# Shaping a minibinder interface on a Maf-like protein

The target was a Maf-like protein from Alphaproteobacteria, possibly a single domain of it, and the binder was a 90-residue minibinder.

Target sequence: MNKPLILASKSPVRAKILRDAGLSFEVKASAMDEQPIKDHCLAQDQPDLLAIAPALAREKALAISHDWPGSYVIGADQTLIHDQTLLSKAADESSLRQQLLSLRGQTHHLHSAVALTFDGAILWQWD

Starting binder sequence: GTANLSLEELKAILKEFVRKEFEATYDAESSDPFSEYLRAAAYFRLLAGDDDEPPPPPSEAFLAEIIDFLSRGPATRQLSPGLWRVRLPQ

Computed backbone of the complex, before any changes:
């Protein structure tokens, strides 16, 4: 593979994992609005919360791939599902503390997905 | 991507990345204080978001609360390559 590689994520954890694995890449991420994608997945006749992380991983990679043709782009997403609800981002530590307390003694699901694009097309995905 | 990396090798790395992302959150190999700190920071970022604009770092006091919470040993079960079921103690 002799084309540039881009990580479509500002996450330092994701960058570290991939660099520790021996990848060299640039970091680029767009200010993509995730809510329409989440809303689409939730509007299905039988909403599939497990479709959200894969969809967001694909869309993050595609957004960068459209702006940077000729590069491979890695998109990724991770969701936390509790009580049949996708946990939304909390705005402050008080809200985060309440989310953490709600998870005590409970079961939740963590879903991680990755997608690979080139030239505005999905080559591959994994979840 | 360097010139010698094949697409299949990249895919293999990305499959392992999905597993490593879970380990960063819940399944540290060690209970030493630095590994606990990294797990707590990853958990904070998951709840606070890590999209295009990462959240500010947590206060040191709140990070300690997360470490204490996670030190109680979650039970985890992998259901698919990227999906884990996690039960947290009370």
């Amino acid at each position: 593979m002799n084309k540039p590689l881009i990580l479509a994520s500002k996450s330092p954890v994701r960058a570290k994992i991939l660099r520790d694995a021996g990848l060299s890449f640039e970091v680029k991420a767009s200010a993509m609005d995730e809510q329409p994608i989440k809303d689409h997945c939730l509007a299905q006749d039988q909403p599939d919360l497990l479709a959200i992380a894969p969809a967001l991983a694909r869309e993050k990679a595609l957004a960068i791939s459209h702006d940077w043709p000729g590069s491979y782009v890695i998109g990724a997403d991770q969701t936390l599902i509790h009580d049949q609800t996708l946990l939304s981002k909390a705005a402050d530590e008080s809200s985060l503390r309440q989310q953490l307390l709600s998870l005590r003694g409970q079961t939740h699901h963590l879903h991680s997905a990755v997608a690979l694009t080139f030239d505005g097309a999905i080559l591959w995905q994994w979840d | 991507g360097t010139a010698n990396l094949s697409l299949e090798e990249l895919k293999a790395i990305l499959k392992e990345f999905v597993r490593k992302e879970f380990e960063a959150t819940y399944d540290a190999e060690s209970s030493d204080p630095f590994s606990e700190y990294l797990r707590a920071a990853a958990y904070f970022r998951l709840l606070a978001g890590d999209d295009d604009e990462p959240p500010p770092p947590p206060s040191e006091a709140f990070l300690a609360e997360i470490i204490d919470f996670l030190s109680r040993g979650p039970a985890t079960r992998q259901l698919s390559p990227g999906l884990w079921r996690v039960r947290l103690p009370q």

The site had several parts. The binder's first helix lay across a largely hydrophobic surface that included target I17, L18, V114, W124 and W126, with the charged R14 alongside. Its second and third helices met the target helix bearing E93, L96, R97 and L100, and its second strand paired with the target backbone from G105 to S112.

All structures and effects on binding described here were computed, not measured. Each variant was compared with the working design, meaning the best one found up to that point. Mutated positions always belong to the binder.

## The amino terminus and the helical faces

The first variant changed L to I at position 7 and was predicted to come out level with the working design. The leucine, in the first helix, had only grazed target Y72 and L116, whereas isoleucine rested against target M1 and Y72. This closer fit brought no clear advantage, and the mutation was set aside.

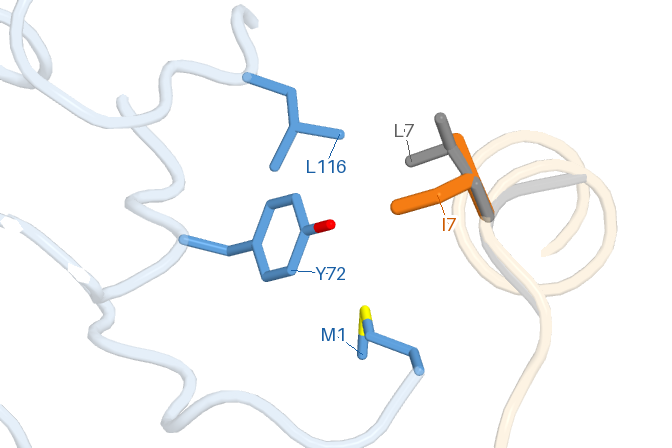
L to I at position 7 beside target M1, Y72 and L116, with the old side chain in gray, the new one in orange and target residues in blue. In every panel, a dashed line is a polar contact in that particular model; a bond that most other predictions lack is treated as absent in the text.

Changing A to M at position 48 together with F to I at position 62 appeared to boost predicted binding. In the second helix, the small alanine had made only slight contact with target K89, A90 and L96, while the long, flexible methionine settled against target A90, D92 and L96. In the third helix, isoleucine met target E93, L96 and R97, as phenylalanine had. Better filling of the space beside target L96 is a plausible explanation, although neither mutation was tested alone. Both entered the working design.

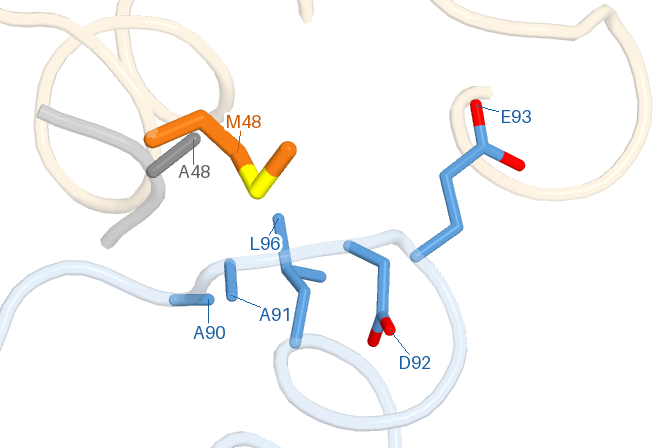
A to M at position 48, with target A90, D92, E93 and L96.

With L to K at position 5 and E to D at position 65, computed binding strength seemed unchanged. Position 5, in the opening loop, hydrogen-bonded to target M1 through its backbone, which lysine could do equally well. In the third helix, the shorter aspartate gave up packing against target R97 but preserved the salt bridge. Neither mutation was kept.

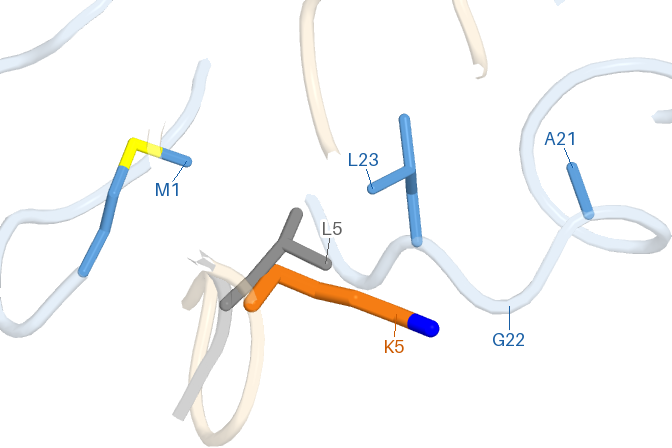
L to K at position 5, with target M1, A21, G22 and L23.

After F to H at position 22 and R to K at position 45, the modelled interface was plausibly as stable as before. Histidine took over the first-helix contact between phenylalanine and target L110. In the second helix, lysine traded arginine's contact with target P12 for hydrogen bonds to target Q78 and K89, but placed its positive charge near target R14. These effects may have cancelled, and the working design stood.

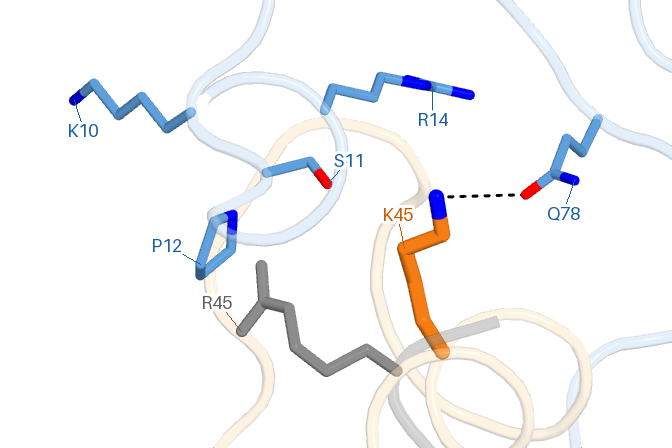
R to K at position 45, with target K10, S11, P12, R14 and Q78.

The next variant combined Y to L at position 26, D to K at position 50 and E to D at position 65, and its predicted hold was neither firmer nor looser. Leucine still met target L110 but lacked the hydroxyl that had bonded to target H108, a bond now supplied by binder Y43. The loop mutation at position 50 removed a negative charge from near target E34, though the lysine only brushed target K89. D65 again paired with target R97. None of the three was adopted.

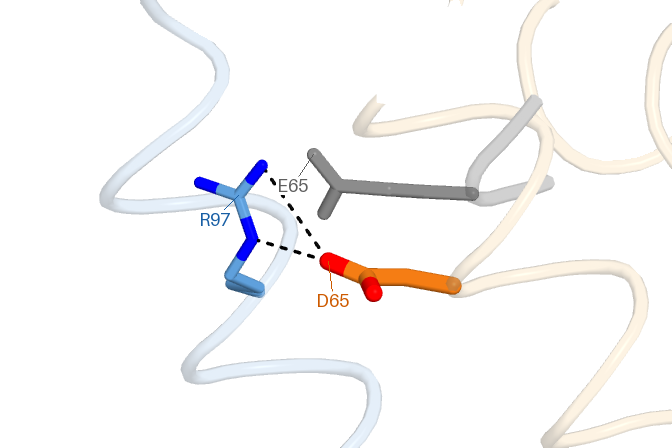
E to D at position 65, with target R97.

## The paired strand and the neighboring helices

Three strand mutations, S to F at position 80, L to A at position 83 and L to V at position 88, gave a predicted loss in affinity. Position 80 scarcely engaged the target with either residue. Alanine at 83 retained target H111 but lost L50 and H109. Valine at 88 preserved the backbone bonds to target G105 and Q106, yet no longer packed against target L103 and H108. The variant was dropped, and the result suggested that strand pairing needs support from side chains large enough to reach the adjoining surface.

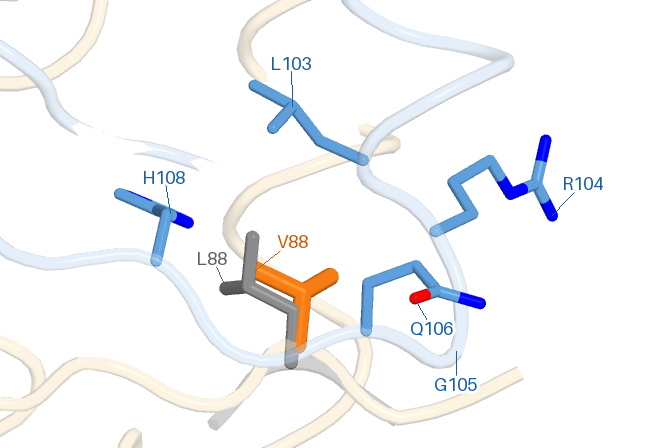
L to V at position 88, with target L103, G105, Q106 and H108.

A variant with K to Y at position 15, M to L at position 48 and R to L at position 85 came out far behind the working design in the predictions. Lysine in the first helix had lain along target W124 and W126, but tyrosine met only W126. Leucine at 48 retained target L96 while losing A90 and D92, and leucine at 85 preserved the strand's contacts with target T107 and H109. Binder L10 and V18 also lost packing. Poorer fit at positions 15 and 48 may have contributed, but the blame could not be divided, and all three mutations were discarded.

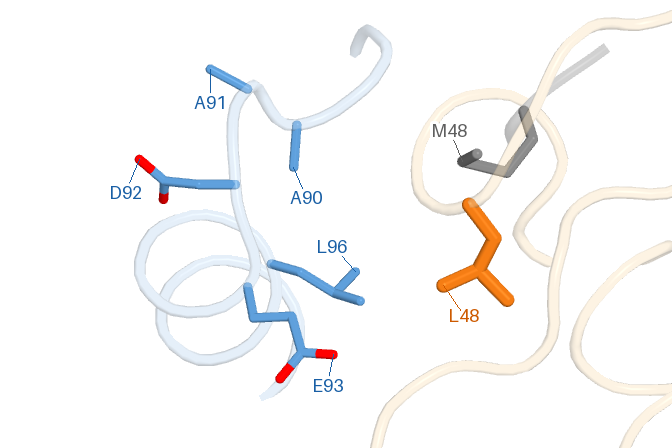
M to L at position 48, with target A90, D92, E93 and L96.

In the loops flanking the second strand, P to N at position 81, G to S at position 82 and P to S at position 89 appeared neutral for computed binding. Asparagine stayed against target W126 but left D127. The small, polar serine at 82 maintained the backbone pairing with target S112 and added a hydrogen bond to target H111, while S89 kept the backbone bond to target G105. The added bonding yielded no net benefit, so nothing was carried forward.

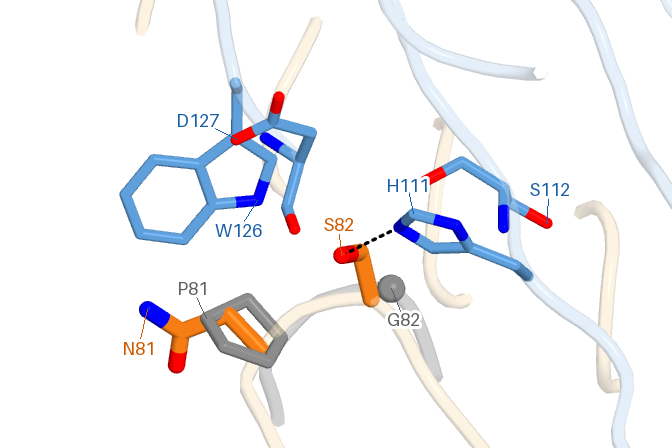
G to S at position 82 and P to N at position 81, with target H111, S112, W126 and D127.

Predicted binding strength with F to L at position 17 and R to Y at position 85 seemed level with that of the working design. In the first helix, leucine still met target R14, I17 and L18, but fell short of A76 and V114, which the aromatic ring had reached. Tyrosine lay against target T107 and H109 as arginine had, suggesting that position 85 did not need a positive charge. The working design remained unchanged.

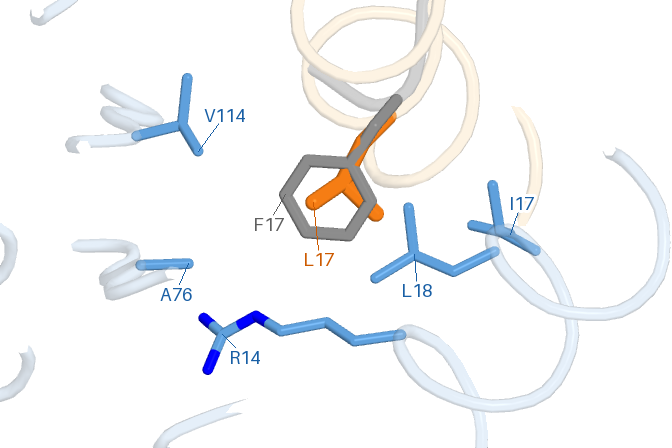
F to L at position 17, with target R14, I17, L18, A76 and V114.

After G to L at position 82 and P to E at position 89, the modelled interface was plausibly less stable. Leucine gained contact with target W126 and D127 and stayed paired with S112, but lost glycine's backbone bond to target D127. Glutamate retained the bond to target G105. Since serine had been tolerated at both positions, either bulk at 82 or charge at 89 could have been responsible. Both mutations were rejected.

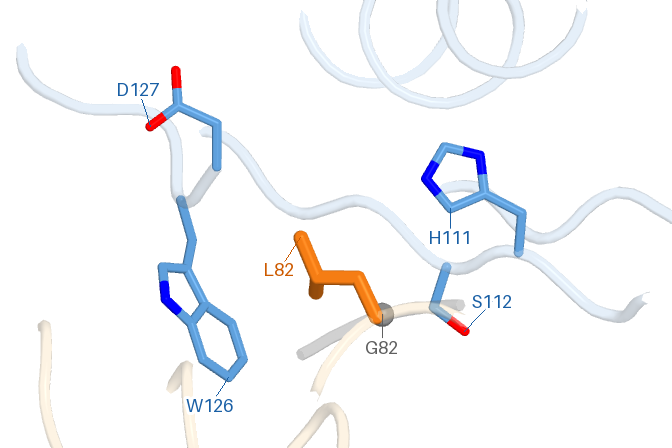
G to L at position 82, with target H111, S112, W126 and D127.

## Side chains along the helices and strand

With F to L at position 69 alone, the predicted hold on the target was firmer. Phenylalanine in the third helix had touched target L100, L103 and R104, whereas leucine made steady contact only with R104. Elsewhere, binder Y26 gained packing with target H108 and binder L47 with target L80, while other contacts were lost. The smaller residue may have let the helices settle differently, but its own contacts did not explain the gain. L69 joined the working design.

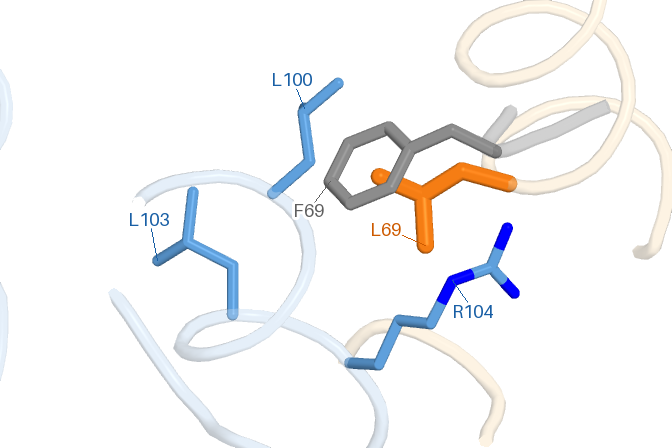
F to L at position 69, with target L100, L103 and R104.

Combining L to I at position 7, T to I at position 25 and Y to L at position 43 gave a predicted gain in affinity. I7 again rested against target M1 and Y72. Threonine at 25 had lacked a steady partner, and the more hydrophobic isoleucine lightly touched target Q78 and L110. In the second helix, position 43 exchanged glancing contacts with target L100, L103 and H108 for one with target L80. The position 7 mutation had been neutral alone, so the benefit may have come from the other two or from the combination. All three were retained.

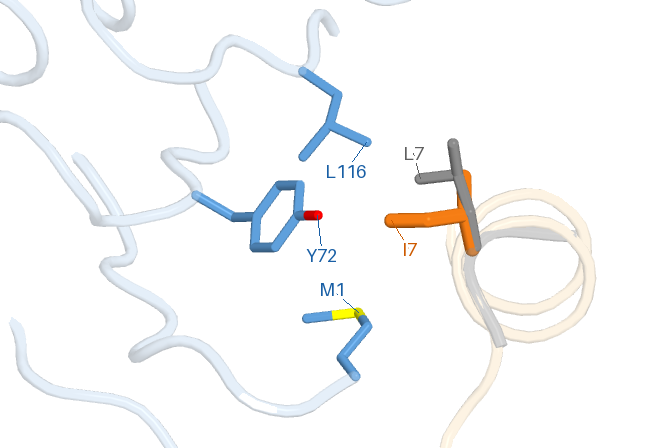
L to I at position 7, with target M1, Y72 and L116.

The variant with E to V at position 21 and I to R at position 66 was predicted to fall far behind the working design. Valine in the first helix still touched target Q78 but could not form glutamate's salt bridge with target R14. In the third helix, isoleucine had rested on target L100, while arginine found no steady partner. Losing both a charge pair and a hydrophobic contact probably accounted for the decline, in unknown proportions. Neither mutation was kept.

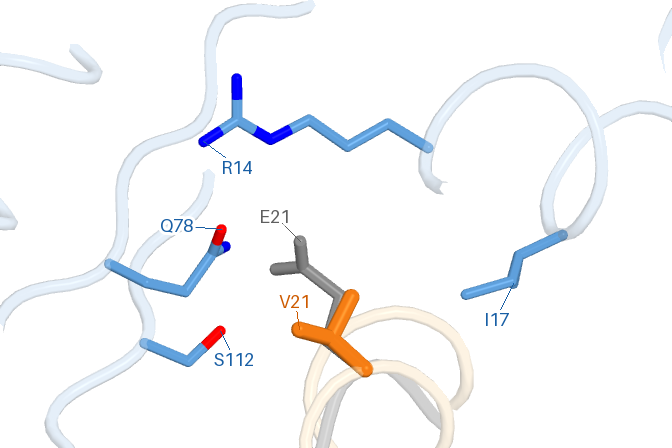
E to V at position 21, with target R14, I17, Q78 and S112.

On its own, E to D at position 65 appeared neutral in the predictions. As before, aspartate lost the packing against target R97 and retained the salt bridge, suggesting that side-chain length mattered little while the charge pair survived. E65 stayed in place.

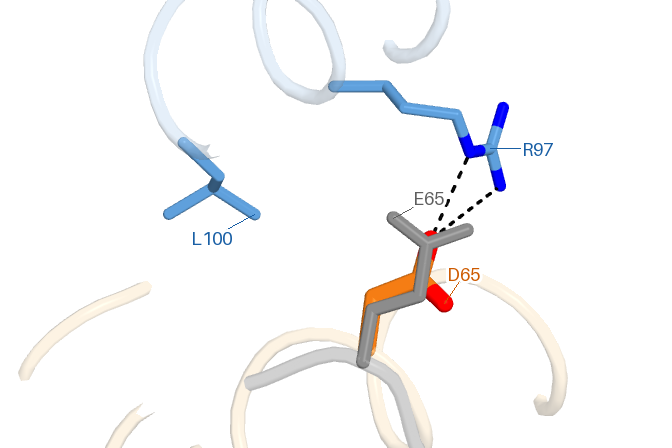
E to D at position 65, with target R97 and L100.

With F to L at position 17, I to L at position 62 and D to E at position 68, expected binding strength seemed unchanged. L17 again missed target A76 and V114. L62 maintained contact with target E93, L96 and R97 but not L100, and glutamate took over aspartate's salt bridge from the third helix to target R104. These conservative mutations preserved each position's chemical character, and none was adopted.

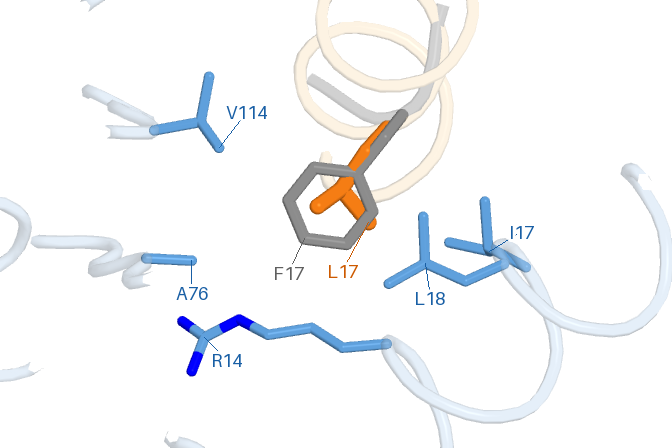
F to L at position 17, with target R14, I17, L18, A76 and V114.

After L to I at position 83, the modelled interface was plausibly as stable as before. Isoleucine lost target H109 but still met target L50 and H111. Unlike the earlier alanine, it was large enough to reach L50, which may explain why it was tolerated. L83 was retained.

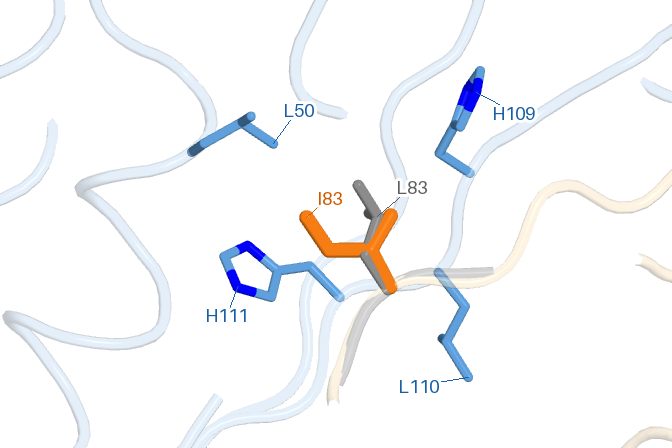
L to I at position 83, with target L50, H109, L110 and H111.

## What the target favors in a binder

The best design carried six mutations, giving I7, I25, L43, M48, I62 and L69. It was predicted to bind far better than the starting design, and its interface was modelled with confidence.

Best binder sequence: GTANLSIEELKAILKEFVRKEFEAIYDAESSDPFSEYLRAAALFRLLMGDDDEPPPPPSEAILAEIIDLLSRGPATRQLSPGLWRVRLPQ

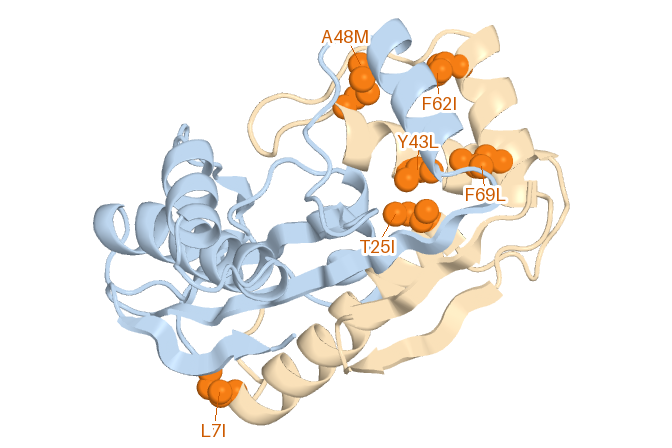
The whole final complex, with the target in pale blue, the binder in pale orange and the side chains that differ from the start as orange spheres.

The predictions favor a hydrophobic face on the binder's first helix. Binder L10, L14 and V18, never mutated, covered the surface around target L23, I74, V114 and W126, and position 17 accepted phenylalanine or leucine. Beside this face, they favor keeping E21 opposite target R14 and the long K15 along target W124 and W126, although both were changed only alongside other mutations.

Around target L96 and L100, the predictions favor aliphatic side chains: methionine at 48, isoleucine or leucine at 62, isoleucine at 66 and leucine at 69. Only the advantage of L69 over phenylalanine was shown in isolation. Either acidic residue served at positions 65 and 68, facing target R97 and R104.

Along the strand, they favor intact backbone pairing from target G105 to S112, with glycine or serine at binder position 82, leucine or isoleucine at 83 and leucine at 88. The changes to avoid, all seen in combinations with weaker predicted binding, are shortening the hydrophobic residues at 83 and 88, adding bulk at 82 or negative charge at 89, substituting tyrosine at 15 or leucine at 48, removing the acid at 21 and placing arginine at 66.